User: Which surface does the minibinder cover on this target, a helix-turn-helix protein from Actinomycetes, or possibly one domain of it?

Target: MKLTDLKTSDQIVAERRRKDPEFREAWDRLAIAREIAVQVVRYRTDNDLSQRDLAERVGLKQPAVARLENAEIQPTLDTLAKLTRATGLAFAIGVAGGAVHLLPSHVADAA

Starting binder: SIVEELKERLKEKYGENSNLYKDLIKLIEEKKPSEEQAKEMIFILKDPDPVKAYHKISFFLNQ

Expert: It covers a mostly helical surface, from the target's Ser9 and Ile12 across a hydrophobic patch around Phe23 and Trp27 to the helix bearing Arg34, Val41 and Arg42, plus loops near Leu49 and Ala71. All structures and changes in binding described here come from computation, not measurement. Each trial compares a binder mutation with the parent, the best design so far.

User: What does valine in place of Ser58, in helix 4, do?

Expert: It ranks lower. Serine only grazes the target's Glu69 and Asn70, while valine rests against Asn70. That contact doesn't explain the drop, though valine's branched side chain may suit the helix poorly.

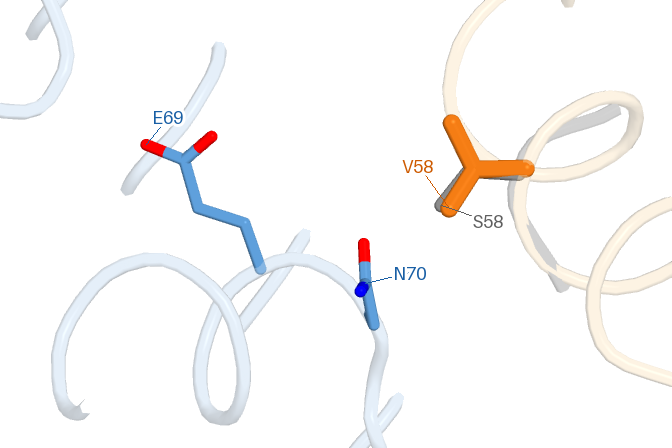
Valine in place of Ser58, with the old side chain gray, the new one orange, and target residues Glu69 and Asn70 blue. Dashes in these pictures mark polar contacts in a single prediction; the text counts only contacts that most of the models share.

User: And glycine in place of Lys56, on the same helix?

Expert: Predicted binding is reduced. Lysine forms a hydrogen bond to the target's Ser9 and a salt bridge with its Asp10, whereas the glycine variant cannot be placed reliably. Removing the side chain may both leave a gap and loosen the helix.

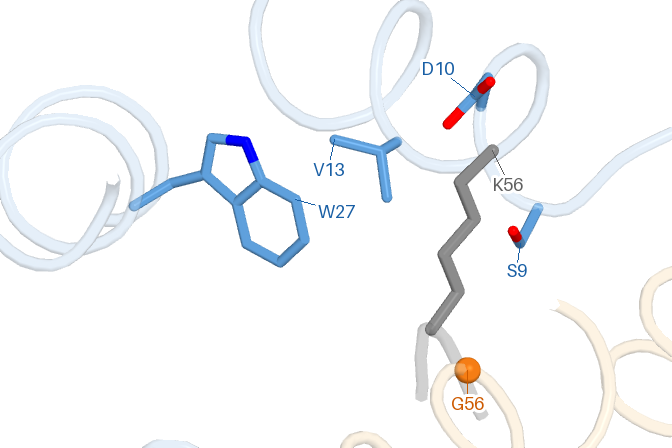
Glycine in place of Lys56, with target residues Ser9, Asp10, Val13 and Trp27.

User: How does asparagine in place of Asp47 fare, in the loop before helix 4?

Expert: It ranks far lower. Aspartate lies against the target's Ser9 and hydrogen-bonds to it, and with asparagine no dependable complex emerges. The two are similar in size, which suggests that the charged carboxylate matters as a hydrogen-bond acceptor.

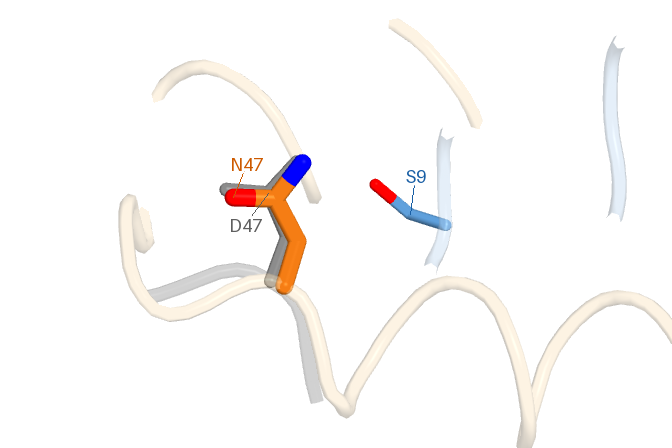
Asparagine in place of Asp47, laid onto the parent's pose beside target Ser9.

User: What about aspartate in place of Asn19, in helix 2?

Expert: This trial ranks lower. Asparagine hydrogen-bonds to the backbone of target Leu49 and touches Ser50, while the variant's position is uncertain. An amide can donate a hydrogen bond and a carboxylate cannot, which may be the difference.

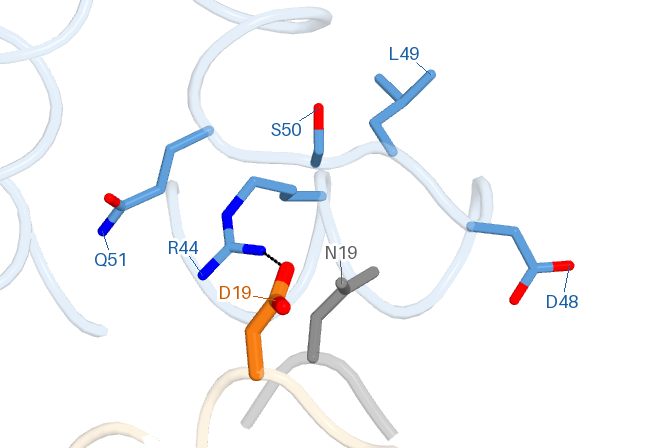
Aspartate in place of Asn19, near target residues Asp48, Leu49 and Ser50.

User: What happens with leucine in place of Lys56?

Expert: Predicted binding is greatly improved, and this design becomes the parent. Leucine gives up lysine's polar links to target Ser9 and Asp10 and settles against Trp27. Given the glycine result, the likely benefit is a helix-friendly, nonpolar side chain covering hydrophobic surface.

Elsewhere, the binder's Phe43 and Ser58 now meet target Lys7 and Asn70 respectively, and its Lys52 takes over the salt bridge to Asp10. Binder Ile44, Val51 and Phe59 lose their respective contacts with target Ser9, Val38 and Ala26.

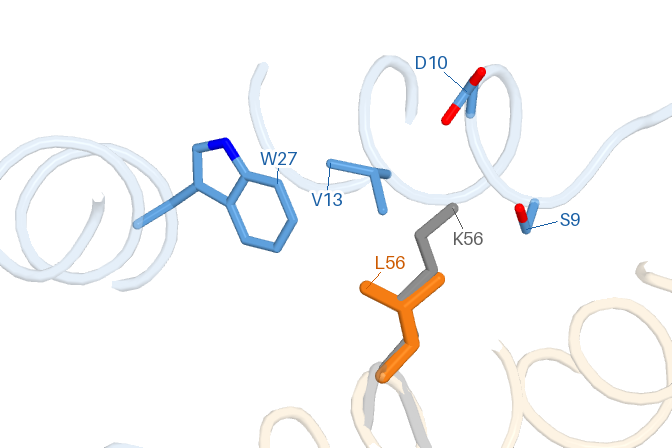
Leucine in place of Lys56, with target residues Ser9, Asp10, Val13 and Trp27.

User: And tyrosine in place of Gln63, at the binder's C-terminus?

Expert: It ranks lower than the new parent. Glutamine touches target Phe23; tyrosine also reaches Ala26 and Leu30 and makes a backbone hydrogen bond to Arg16. Binder Leu56 gains target Val13 and binder Phe59 regains Ala26, while binder Phe43 loses Lys7. These contacts leave the drop unexplained, so touching more of the target is no guarantee.

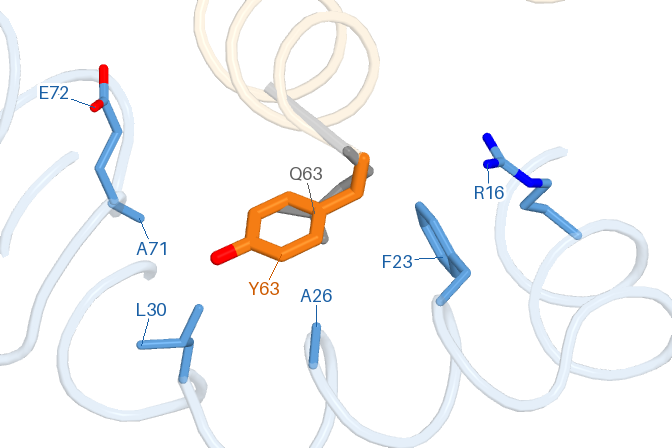
Tyrosine in place of Gln63, with target residues Arg16, Phe23, Ala26 and Leu30.

User: What does alanine in place of Asn19 do?

Expert: Predicted binding is sharply reduced, with no trustworthy pose. A methyl group cannot reproduce asparagine's hydrogen bond to the target's Leu49 backbone, which plausibly anchors this edge of the interface.

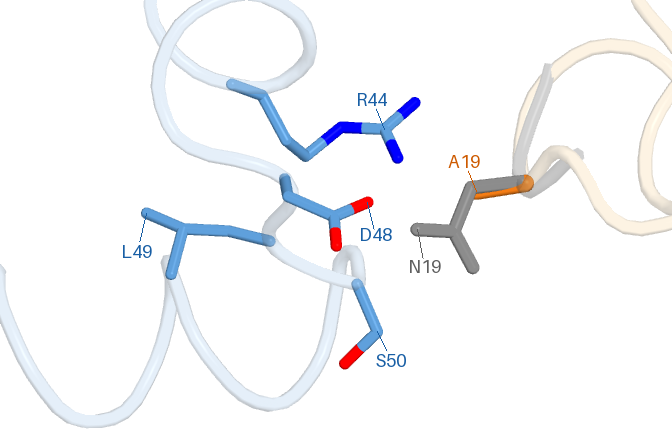
Alanine in place of Asn19, near target residues Leu49 and Ser50.

User: How about aspartate in place of Asn19, now that the parent carries Leu56?

Expert: It ranks far lower. Aspartate still touches target Ser50 but lacks the bond to Leu49, again pointing to a need for a donor. Binder Asp23 also loses target Gln51, and binder His55 loses its hydrogen bond to Glu69. Binder Leu20 and Ile44 pick up target Thr45 and Ser9, and binder Ser58 trades packing for a hydrogen bond at Asn70, without making up the loss.

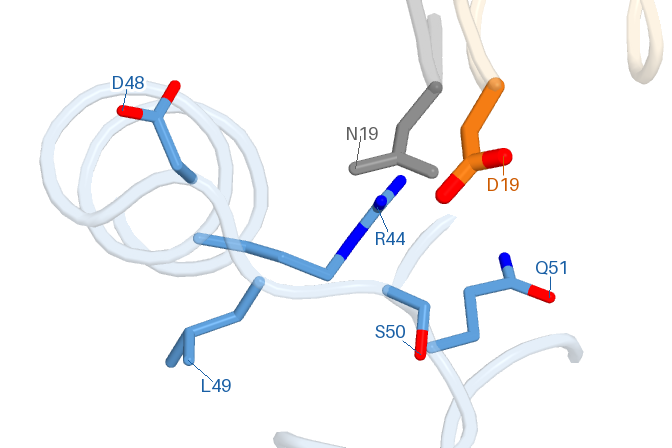
Aspartate in place of Asn19, with target residues Leu49, Ser50 and Gln51.

User: What comes of lysine in place of Phe59, in helix 4?

Expert: Predicted binding is greatly reduced. The phenyl ring nestles among the target's Phe23, Trp27, Leu30, Arg34 and Ala71, and the lysine variant finds no convincing fit. Burying a positive charge in this largely nonpolar pocket, beside an arginine, is probably costly.

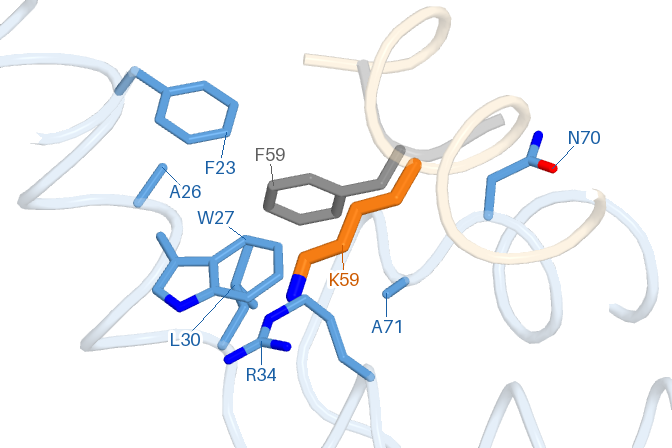
Lysine in place of Phe59, laid onto the parent's pose among target Phe23, Trp27, Leu30 and Arg34.

User: And tyrosine in place of Phe43, in helix 3?

Expert: Predicted binding is essentially unchanged, so the parent stays. Either ring lies against the target's Lys7 and Ile12, and the added hydroxyl seems to be tolerated without contributing.

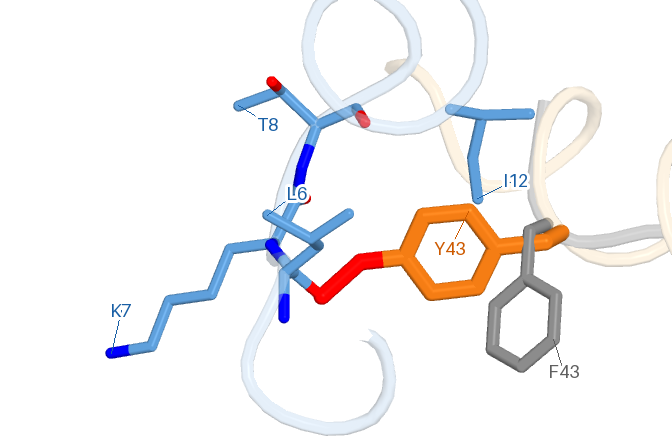
Tyrosine in place of Phe43, beside target residues Lys7 and Ile12.

User: What about aspartate in place of Glu36, also in helix 3?

Expert: It ranks about level with the parent and is not kept. Neither residue holds a steady contact with the target, so shortening the side chain presumably leaves the interface alone.

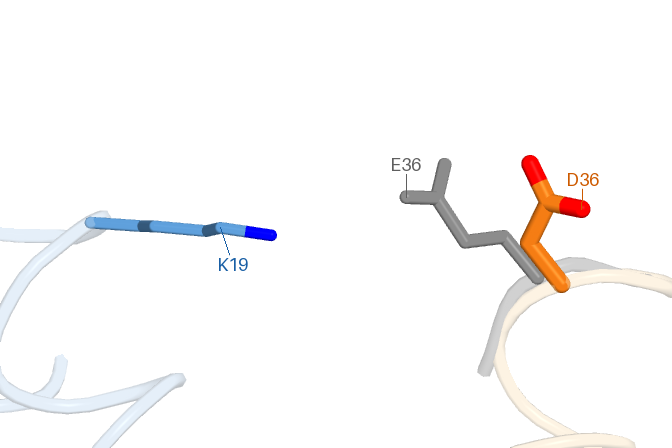
Aspartate in place of Glu36, shown with target Lys19.

User: How does serine in place of Phe59 do?

Expert: The design ranks far lower and has no reliable placement. Serine is small and polar, unlike the ring that spans the target's pocket from Phe23 to Ala71. Together with lysine, it suggests that this site needs hydrophobic bulk, and that avoiding a charge is not enough.

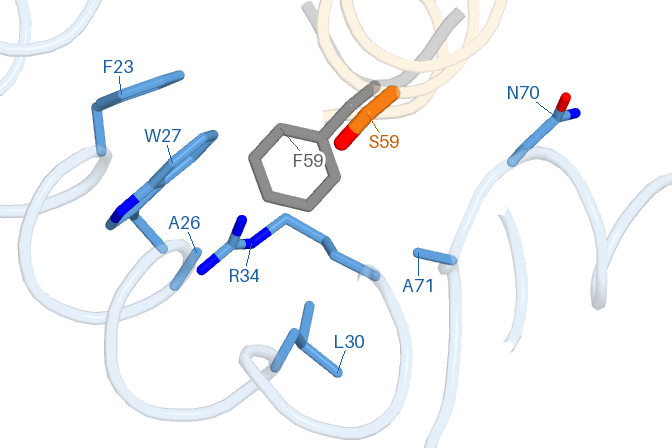
Serine in place of Phe59, laid onto the parent's pose among target Phe23, Trp27, Leu30 and Ala71.

User: And glutamine in place of Tyr54, in helix 4?

Expert: Predicted binding is much reduced. Tyrosine leans on the target's Val41, while with glutamine the arrangement of the complex is uncertain. The broad ring may cover that valine in a way a flexible amide cannot, though this contact alone hardly explains so large a loss.

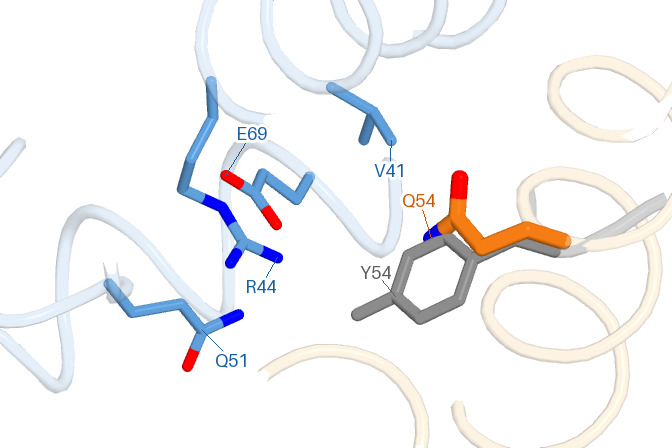
Glutamine in place of Tyr54, laid onto the parent's pose near target Val41, Arg44, Gln51 and Glu69.

User: What does phenylalanine in place of His55, next along the helix, do?

Expert: This mutation ranks lower. Histidine sits against target Arg34 and Val38 and hydrogen-bonds to the Glu69 backbone. Phenylalanine keeps that packing and adds Ala37, Asn70 and Ala71, but cannot make the bond, which may matter more.

Around target Asn70, binder Ser58 switches from packing to hydrogen bonding and binder Asn62 gains contact. Binder Phe43 moves from target Lys7 to Thr8, and binder Asp23 loses Gln51.

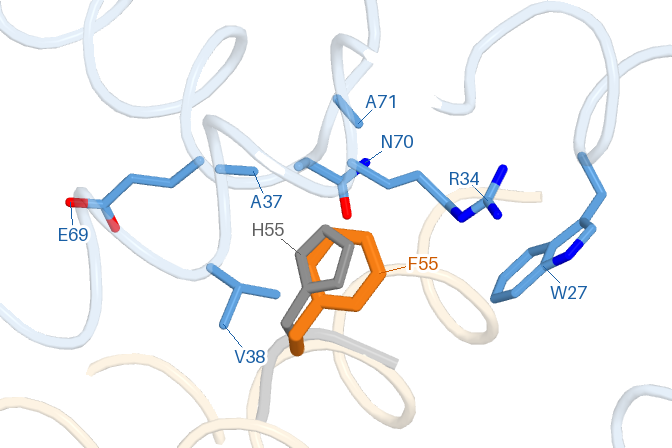
Phenylalanine in place of His55, with target residues Arg34, Ala37, Val38 and Glu69.

User: What happens with lysine in place of Glu36?

Expert: Predicted binding is about unchanged, and the parent stands. Lysine, like glutamate, has no lasting contact with the target, although binder Phe60 loses touch with target Arg16. Tolerating a reversed charge fits a position outside the interface.

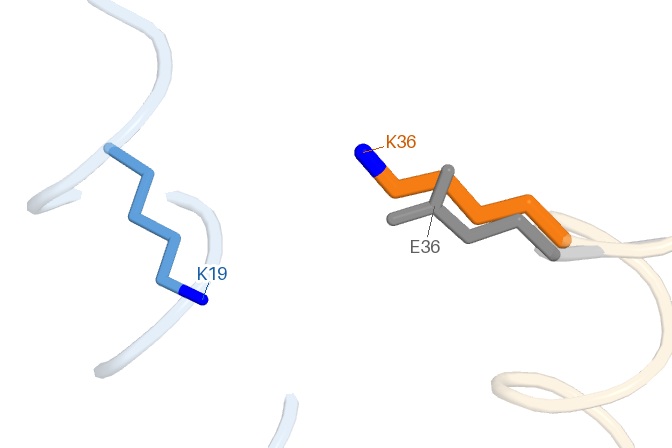
Lysine in place of Glu36, shown with target Lys19.

User: How about threonine in place of Asp49, in the loop before helix 4?

Expert: It ranks far lower. Aspartate forms a salt bridge with the target's Arg42, whereas neutral threonine finds no steady partner. Binder His55 also loses its bond to target Glu69, and binder Phe60 its contact with Arg16, so the charge pair may help seat helix 4.

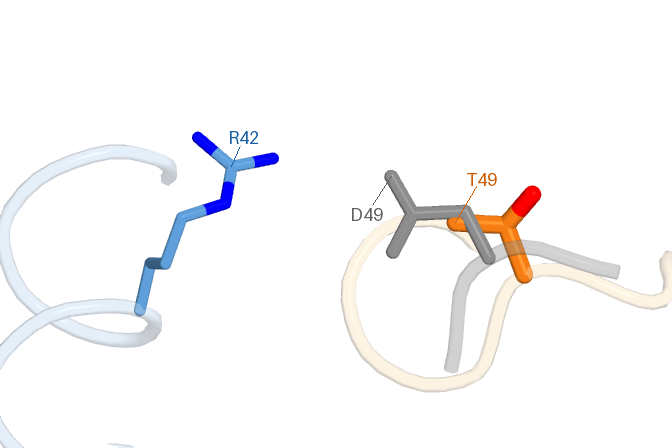
Threonine in place of Asp49, beside target Arg42.

User: And tyrosine in place of Asp49?

Expert: Predicted binding is greatly reduced, and no clear binding mode appears. Neither a small nor a large neutral residue substitutes for aspartate, which supports a need for negative charge opposite target Arg42.

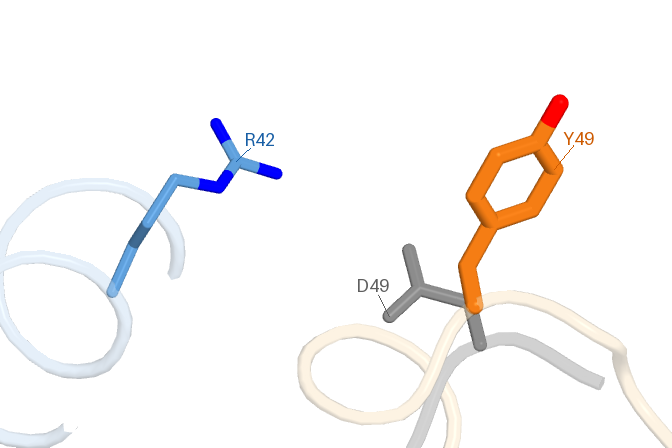
Tyrosine in place of Asp49, beside target Arg42.

User: What does glutamine in place of His55 do?

Expert: It ranks higher and becomes the parent. Glutamine keeps histidine's hydrogen bond to the target's Glu69 backbone and its contacts with Arg34 and Val38, while also reaching Ala37. Phenylalanine reaches Ala37 too, so the advantage probably lies in combining that fit with the bond.

Binder Val51 and Leu56 gain target Val38 and Val13 respectively. Binder Lys52 loses its salt bridge to Asp10, and binder Asp47 stops packing against Ser9 but keeps its hydrogen bond.

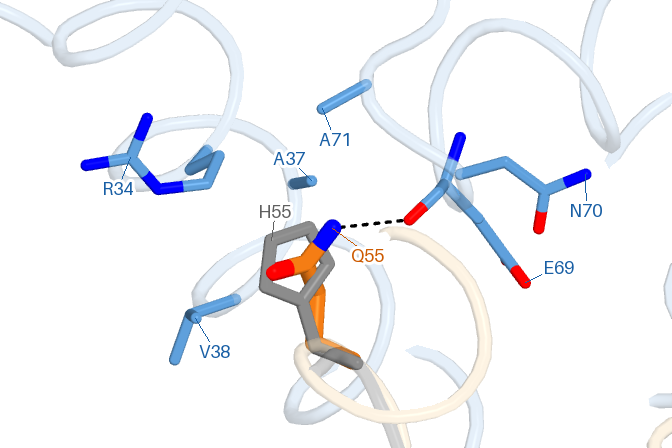
Glutamine in place of His55, with target residues Arg34, Ala37, Val38 and Glu69.

User: Which design is best overall?

Expert: The one with leucine in place of Lys56 and glutamine in place of His55. It ranks far higher than the start, and its interface is predicted with confidence.

Its sequence is: SIVEELKERLKEKYGENSNLYKDLIKLIEEKKPSEEQAKEMIFILKDPDPVKAYQLISFFLNQ

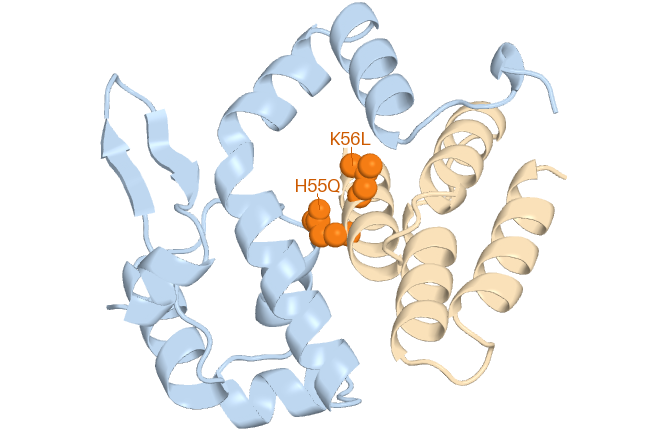
The whole final complex, with the target pale blue, the binder pale orange, and the binder's Gln55 and Leu56 side chains as orange spheres.

User: What does this target want from a binder?

Expert: The predictions favor a largely hydrophobic face on helix 4. That means leucine at 56 against target Val13 and Trp27, phenylalanine at 59 in the pocket around target Phe23, and tyrosine at 54 over target Val41. Binder Val51 and Phe60 extend this face, though no trial tests them.

Around it, they favor specific polar partners: glutamine at 55 for the target's Glu69 backbone, asparagine at 19 for its Leu49 backbone, and aspartates at 47 and 49 for its Ser9 and Arg42. Position 36 tolerates either charge, and 43 accepts phenylalanine or tyrosine.

They disfavor neutralizing those loop aspartates, removing the hydrogen-bond donors at 19 and 55, or replacing the rings at 54 and 59 with polar side chains, as well as glycine at 56, valine at 58 and tyrosine at 63.